Mutating a nanobody against a Sphingomonas DUF695 protein

The site on this DUF695 domain-containing protein from Sphingomonas spans strands, loops and helical surface, with hydrophobic side chains lying among charged ones. A binder, here a 112-residue nanobody, has to cover the nonpolar surface without stripping the charges of water and leaving them unpartnered. All structures and outcomes below are a computational model's predictions, and none is a laboratory measurement.

Target sequence (possibly one domain of the protein): MSDVGPDADGWLFLTSAAGETPIIARVRAQPPSEVEREENPDLVVIRWPFEAEAGAFPGEDLLAEMTAFEEQLFAAMDHDGWGTGVAVITANGAREWRIYTQDFERFQEGLNEALAGAAPYPLEFATFEDPDWTAYTELTRGTA

Starting nanobody: EVQLVESGGGLVQAGGSLRLSCVASGIRSPLYVMAWYRQPPGNERDWVATIISVNTDYADSVKGRFTVSRDNAKNTLYLQMNSLEPEDTATYYCWDFLFLIWGQGTLVTVSS

Folding the sequences together gives this model.
């Protein structure tokens, strides 16, 4: 079963494992209202693959790059309202940012504007229809 | 409710083959990152294989003998296991990284 760490700034810190594969996650603590779910039915997973060092966590320099990206991403979403972050997960040689959004086209436009002029990050994207926010509630199962 | 159900396990002689299936239900979207793990009797769950999009990765002990694949139209993950050895005896579990859930497992027994 996953361990739930102390709440920090509205996030739950979870440490878990899939067999021998460690999973380190930050997950939004406050569940969505019905209105928030209805307005944000699409899930975007931004994935940044990396070559894991011992302990399956990014090295210091890479972590600094990921932190800079994350700060740009979250600041833009907060200011312009095209997405809301619900989880940051490190596992399987990748870090993922999971975001619910009204629609993928607005998300893509917002992200492209936010990252204009920044160095290209090695990002992969996956999109899912998840109007019930099932992917989020499964992450928080047993924590409330 | 999202569920993963493995099937295809059984008893097989060394050198034989089996194909395992993992069906995901309660999912409205295509499969994301999926993996196979196995738990030998009395041991921890060991990683076997992962599939991300079209890319696959395997534990050294199964490389060249096992192949992971998926059929997004059927929400099904497969593990083709060839040249089975007694050391492959284990309960095989599928794992979904979007929902962070396990299936119930399917037992594979490889006799010498």
């Amino acid at each position: 079963m996953s361990d739930v760490g102390p709440d920090a700034d509205g996030w739950l810190f979870l440490t878990s494992a899939a067999g021998e594969t460690p999973i380190i996650a930050r997950v939004r603590a406050q569940p969505p209202s019905e209105v928030e779910r209805e307005e944000n039915p699409d899930l975007v997973v931004i994935r940044w693959p990396f070559e894991a060092e011992a302990g399956a966590f990014p090295g210091e320099d890479l972590l600094a790059e990921m932190t800079a990206f994350e700060e740009q991403l979250f600041a833009a979403m907060d200011h312009d309202g095209w997405g809301t972050g619900v989880a940051v997960i490190t596992a399987n040689g990748a870090r993922e940012w999971r975001i619910y959004t009204q629609d993928f086209e607005r998300f893509q436009e917002g992200l492209n504007e936010a990252l204009a002029g920044a160095a290209p990050y090695p990002l992969e994207f996956a999109t899912f229809e998840d109007p019930d926010w099932t992917a989020y509630t499964e992450l928080t199962r047993g924590t409330a | 409710e999202v569920q993963l159900v493995e099937s295809g396990g059984g008893l097989v002689q060394a050198g034989g083959s089996l194909r395992l299936s993992c069906v995901a239900s309660g999912i409205r979207s295509p499969l994301y990152v999926m993996a196979w793990y196995r738990q030998p009797p009395g041991n921890e769950r060991d990683w076997v294989a992962t599939i991300i999009s079209v890319n696959t990765d395997y534990a050294d002990s199964v490389k060249g003998r096992f192949t992971v694949s998926r059929d997004n139209a059927k929400n099904t993950l497969y593990l083709q296991m060839n040249s089975l050895e007694p050391e492959d005896t284990a309960t095989y579990y599928c794992w979904d990284f979007l929902f962070l859930i396990w299936g119930q497992g399917t037992l594979v027994t490889v006799s010498s």

Residues are numbered sequentially along each chain, without an antibody numbering scheme. Mutations are always in the nanobody. Each round mutates the best design so far, called the reference, and is compared with it.

Round 1 tests Y32L+F99H, which is predicted to reduce affinity sharply. In the reference, CDR1 Tyr32 lies against target Val45, Ala126 and Phe128 and hydrogen bonds to target Glu96, while CDR3 Phe99 rests on the target's helical Thr134, Ala135 and Glu138. Leucine lacks the hydroxyl, and histidine is smaller and more polar than phenylalanine. The variant has no reliable placement, and the two effects cannot be separated.

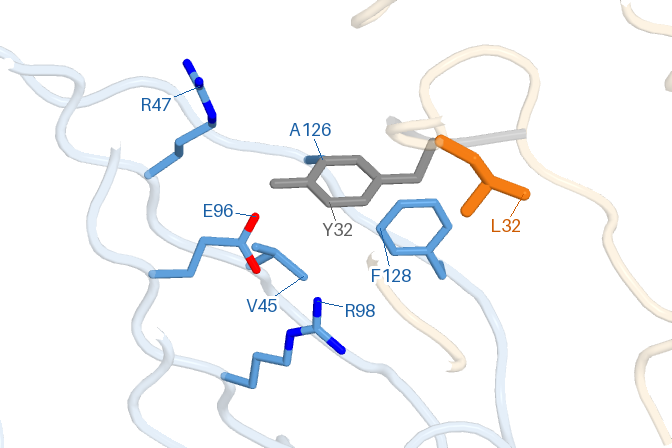
Y32L laid onto the reference pose near target Val45, Glu96 and Phe128, with the old side chain gray, the new one orange and target residues blue. The close-ups each come from a single predicted structure, whose polar contacts are dashed; the description keeps to bonds found in a majority of the models.

In round 2, the F97H variant is expected to bind more weakly. CDR3 His97 keeps the backbone hydrogen bond to target Arg98 and trades packing on target Asn92 for a hydrogen bond to Glu96. Nanobody Tyr32 stops packing on Glu96, and framework Tyr37 on target Ala18 and Gly19. The new bond apparently fails to repay these losses.

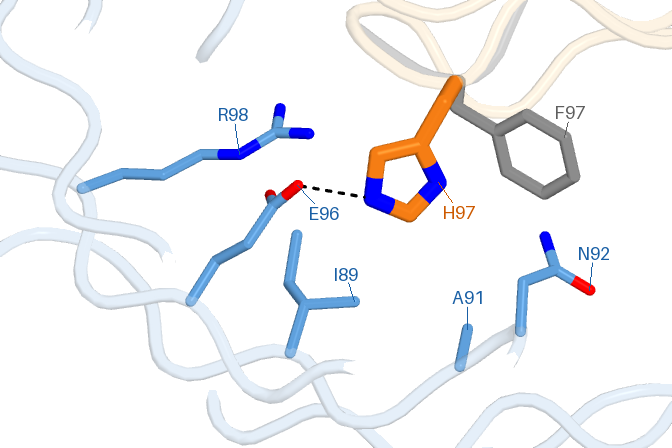
F97H with target Asn92, Glu96 and Arg98.

Round 3 introduces F97N+L98Y, and the calculation suggests much poorer binding. Both CDR3 residues originally hydrogen bond through their backbones to target Arg98, and Leu98 also contacts target Phe128 and Ala135. Removing one ring while adding a bulky one next door may disturb this stretch, but the model gives no dependable pose to inspect.

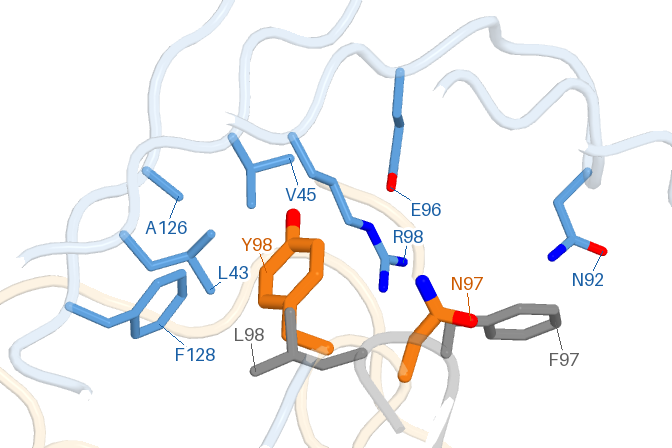
F97N+L98Y near target Asn92, Arg98 and Phe128.

The F99L variant of round 4 is dropped, with far weaker predicted binding and no trustworthy pose. Leucine is still hydrophobic, so the target's Thr134, Ala135 and Glu138 probably need the broad, flat face of a ring.

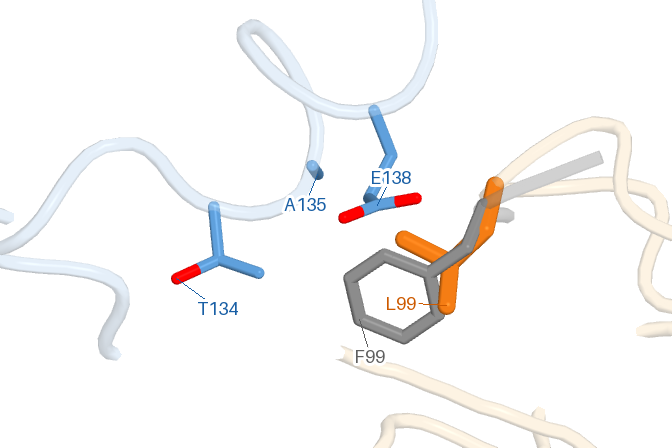
F99L beside target Thr134, Ala135 and Glu138.

Round 5 tests I52E, which is predicted to enhance affinity. CDR2 Ile52 merely packs against target Arg47, whereas Glu52 forms a salt bridge with it. That pairing seems to outweigh the nearby like charge of target Glu124. This variant becomes the reference.

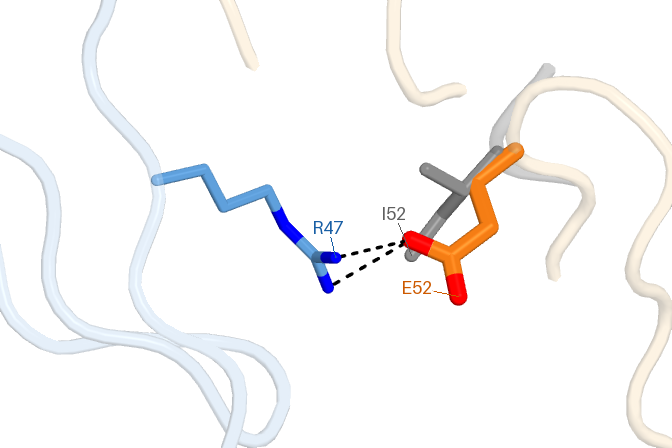
I52E beside target Arg47.

In round 6, the E52R+F97H variant is expected to bind more weakly. Arg52 replaces the salt bridge with a positive charge near target Arg47. His97 again bonds to target Glu96 and gives up Asn92, while nanobody Tyr37 loses its hold on target Ala18 and Gly19. Charge repulsion plausibly contributes, although F97H is already unfavorable alone.

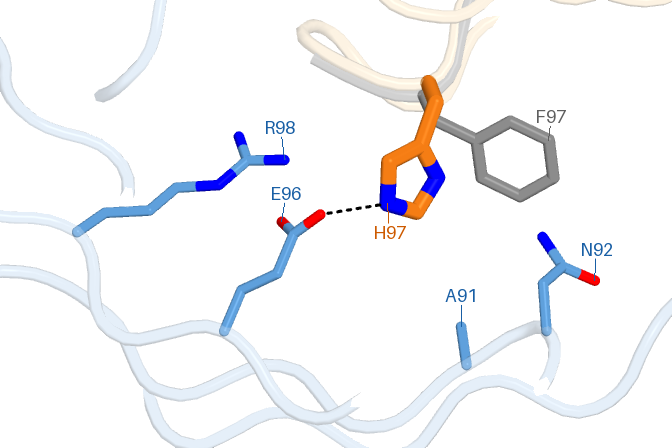
F97H, from the E52R+F97H variant, with target Asn92, Glu96 and Arg98.

For S29N+L100M in round 7, the model suggests better binding. CDR1 Asn29 retains the contacts that serine makes in the reference, packing on target Phe128 and hydrogen bonding to the Glu129 backbone. CDR3 Met100 keeps target Leu139 and exchanges target Met1 for Ile89, perhaps because its flexible chain fits the hydrophobic surface better. Nanobody Tyr37 also gains packing on target Thr21, and framework Arg45 a backbone hydrogen bond with target Glu20. Neither mutation is isolated, and both enter the reference.

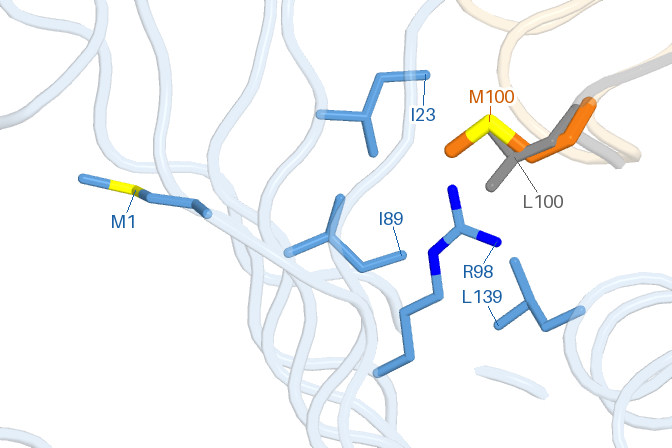
L100M, from the S29N+L100M variant, with target Met1, Ile89 and Leu139.

The E52I+F97H variant of round 8 is set aside for weaker predicted binding. Ile52 gives up the salt bridge to target Arg47. His97 bonds to target Glu96, while nanobody Tyr32 loses both its hydrogen bond and its packing there, suggesting competition for the carboxylate. Nanobody Tyr37 also stops packing on target Thr21.

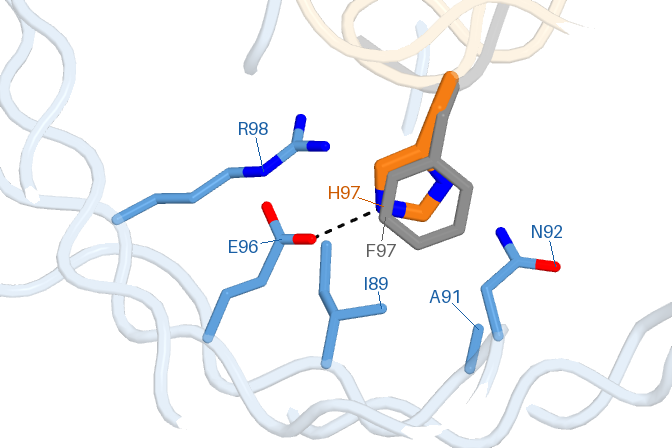
F97H, from the E52I+F97H variant, near target Asn92, Glu96 and Arg98.

Round 9 tests N29Y+Y32I, predicted to reduce affinity greatly. Tyr29 contacts target Thr127 instead of Phe128 and Glu129. Ile32 touches target Val45, Arg47 and Ala126 but loses Glu96 and Phe128. Nanobody Arg28 gains a salt bridge to target Glu129, and some new packing appears, yet the framework hydrogen bonds to target Thr21 from Tyr37 and to Glu20 from Arg45 disappear. The nanobody seems to shift into a poorer fit.

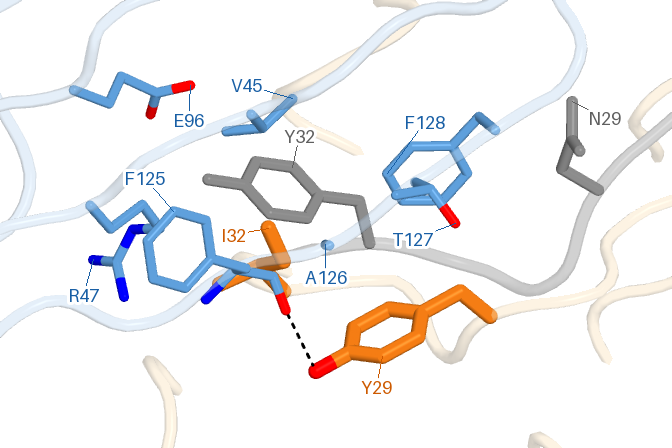
N29Y+Y32I with target Val45, Glu96, Thr127 and Phe128.

In round 10, the N29W+M100H variant is expected to bind far more weakly and cannot be placed with confidence. Tryptophan may be too large beside target Phe128 and Glu129, and histidine too polar for target Ile89 and Leu139. Either could be responsible.

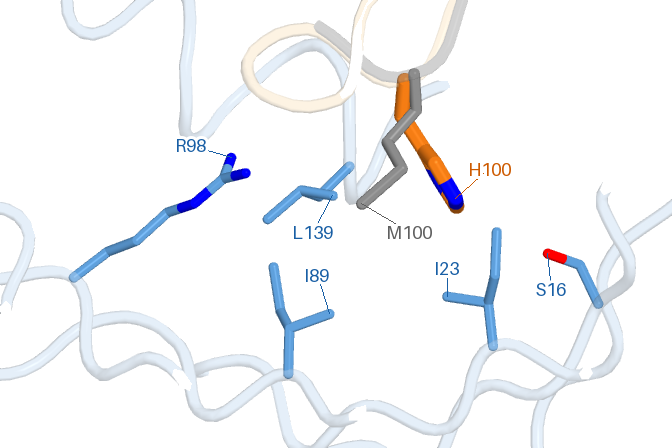
M100H, from the N29W+M100H variant, near target Ile23, Ile89 and Leu139.

Modelling Y32S in round 11 suggests much poorer binding, with no reliable pose. Serine keeps a hydroxyl but is probably too short to reach target Glu96 or cover Val45, Ala126 and Phe128. This single mutation shows how heavily the prediction depends on Tyr32.

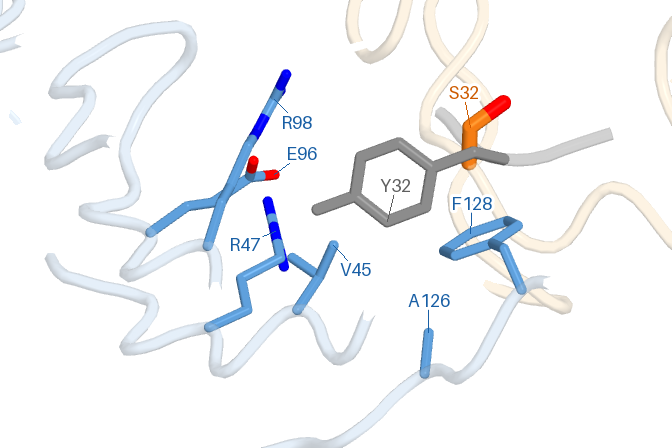
Y32S near target Val45, Glu96, Ala126 and Phe128.

The Y32N+T50S variant of round 12 is discarded, as its predicted binding is far worse. Asn32 keeps only target Phe128 among the tyrosine's partners. CDR2 Thr50 just grazes target Asn92, and Ser50 makes no stable contact. Nanobody Phe97 gains packing on target Thr21 as Tyr37 loses it, and nanobody Phe99 lets go of target Glu138. Given round 11, the missing tyrosine is the likelier cause.

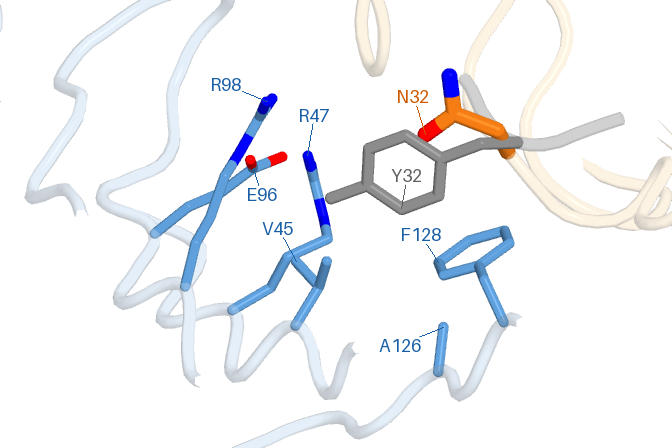
Y32N, from the Y32N+T50S variant, near target Val45, Glu96 and Phe128.

Round 13 tests L98M+F99D, predicted to lower affinity severely, and no dependable pose emerges. Methionine changes the shape presented to target Phe128 and Ala135. Aspartate removes the ring and would bring a negative charge near target Glu138, a plausible liability that this pair does not isolate.

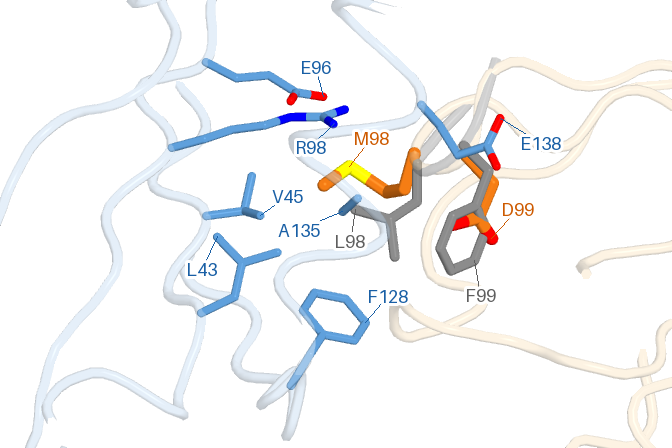
L98M+F99D laid onto the reference pose near target Phe128, Ala135 and Glu138.

In round 14, the D57N+F99Y variant is expected to bind more strongly. Tyr99 preserves the ring's packing on target Thr134, Ala135 and Glu138, and CDR2 position 57 has no lasting target contact before or after. Nanobody Glu52 no longer sits near target Glu124, but Tyr37 loses its packing on target Thr21 and Arg45 its bond to target Glu20. The contacts do not clearly explain the gain, and both mutations join the reference.

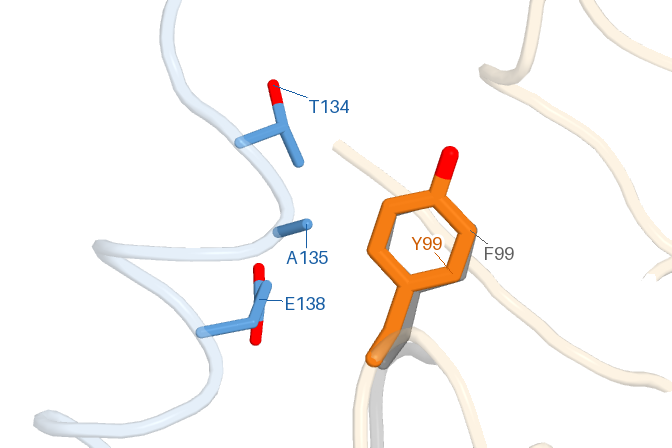
F99Y, from the D57N+F99Y variant, with target Thr134, Ala135 and Glu138.

For Y32V+L98I in round 15, the calculation suggests far poorer binding and yields no credible placement. Valine cannot hydrogen bond to target Glu96 through its side chain, and isoleucine moves the branch point of the residue facing target Phe128 and Ala135. Losing Tyr32 could suffice, so the effect of L98I remains unknown.

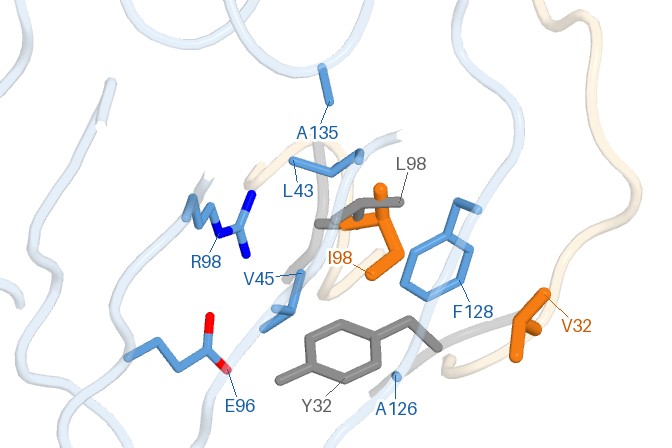
Y32V+L98I near target Glu96, Ala126, Phe128 and Ala135.

The best design overall is the round 14 variant, S29N+I52E+D57N+F99Y+L100M relative to the start. It is predicted to bind far better than the starting nanobody, with moderate confidence in the modelled interface.

Final nanobody: EVQLVESGGGLVQAGGSLRLSCVASGIRNPLYVMAWYRQPPGNERDWVATIESVNTNYADSVKGRFTVSRDNAKNTLYLQMNSLEPEDTATYYCWDFLYMIWGQGTLVTVSS

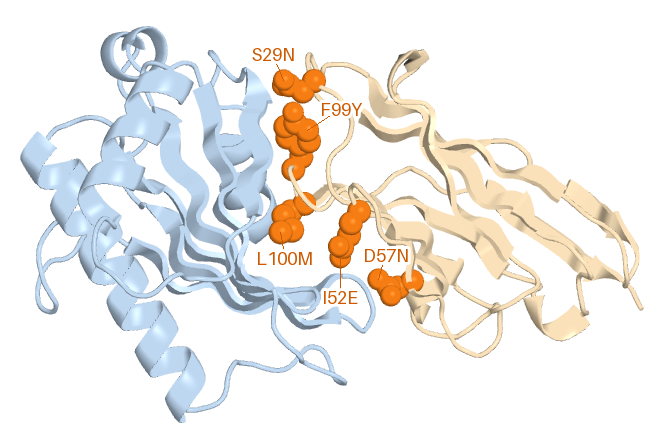
The final complex, with the target pale blue, the nanobody pale orange and side chains that differ from the start as orange spheres.

For this target, the predictions favor a nanobody with tyrosine at position 32, whose ring covers target Ala126 and Phe128 while its hydroxyl reaches Glu96, and glutamate at 52, opposite target Arg47. In CDR3 they favor Phe97 and Leu98 along target Arg98, phenylalanine or tyrosine at 99 against the helix, and a hydrophobic chain such as methionine at 100 near target Ile89 and Leu139. Small polar residues suit position 29. Nanobody Tyr37, Trp47, Trp95 and Trp102, never mutated here, cover target Ala18, Gly19, Glu20, Thr21 and Ile23.

The predictions argue against smaller residues at 32, histidine at 97 and leucine at 99. Evidence from paired mutations also discourages a positive charge at 52, a negative charge at 99, histidine at 100, large rings at 29 and replacement of Leu98.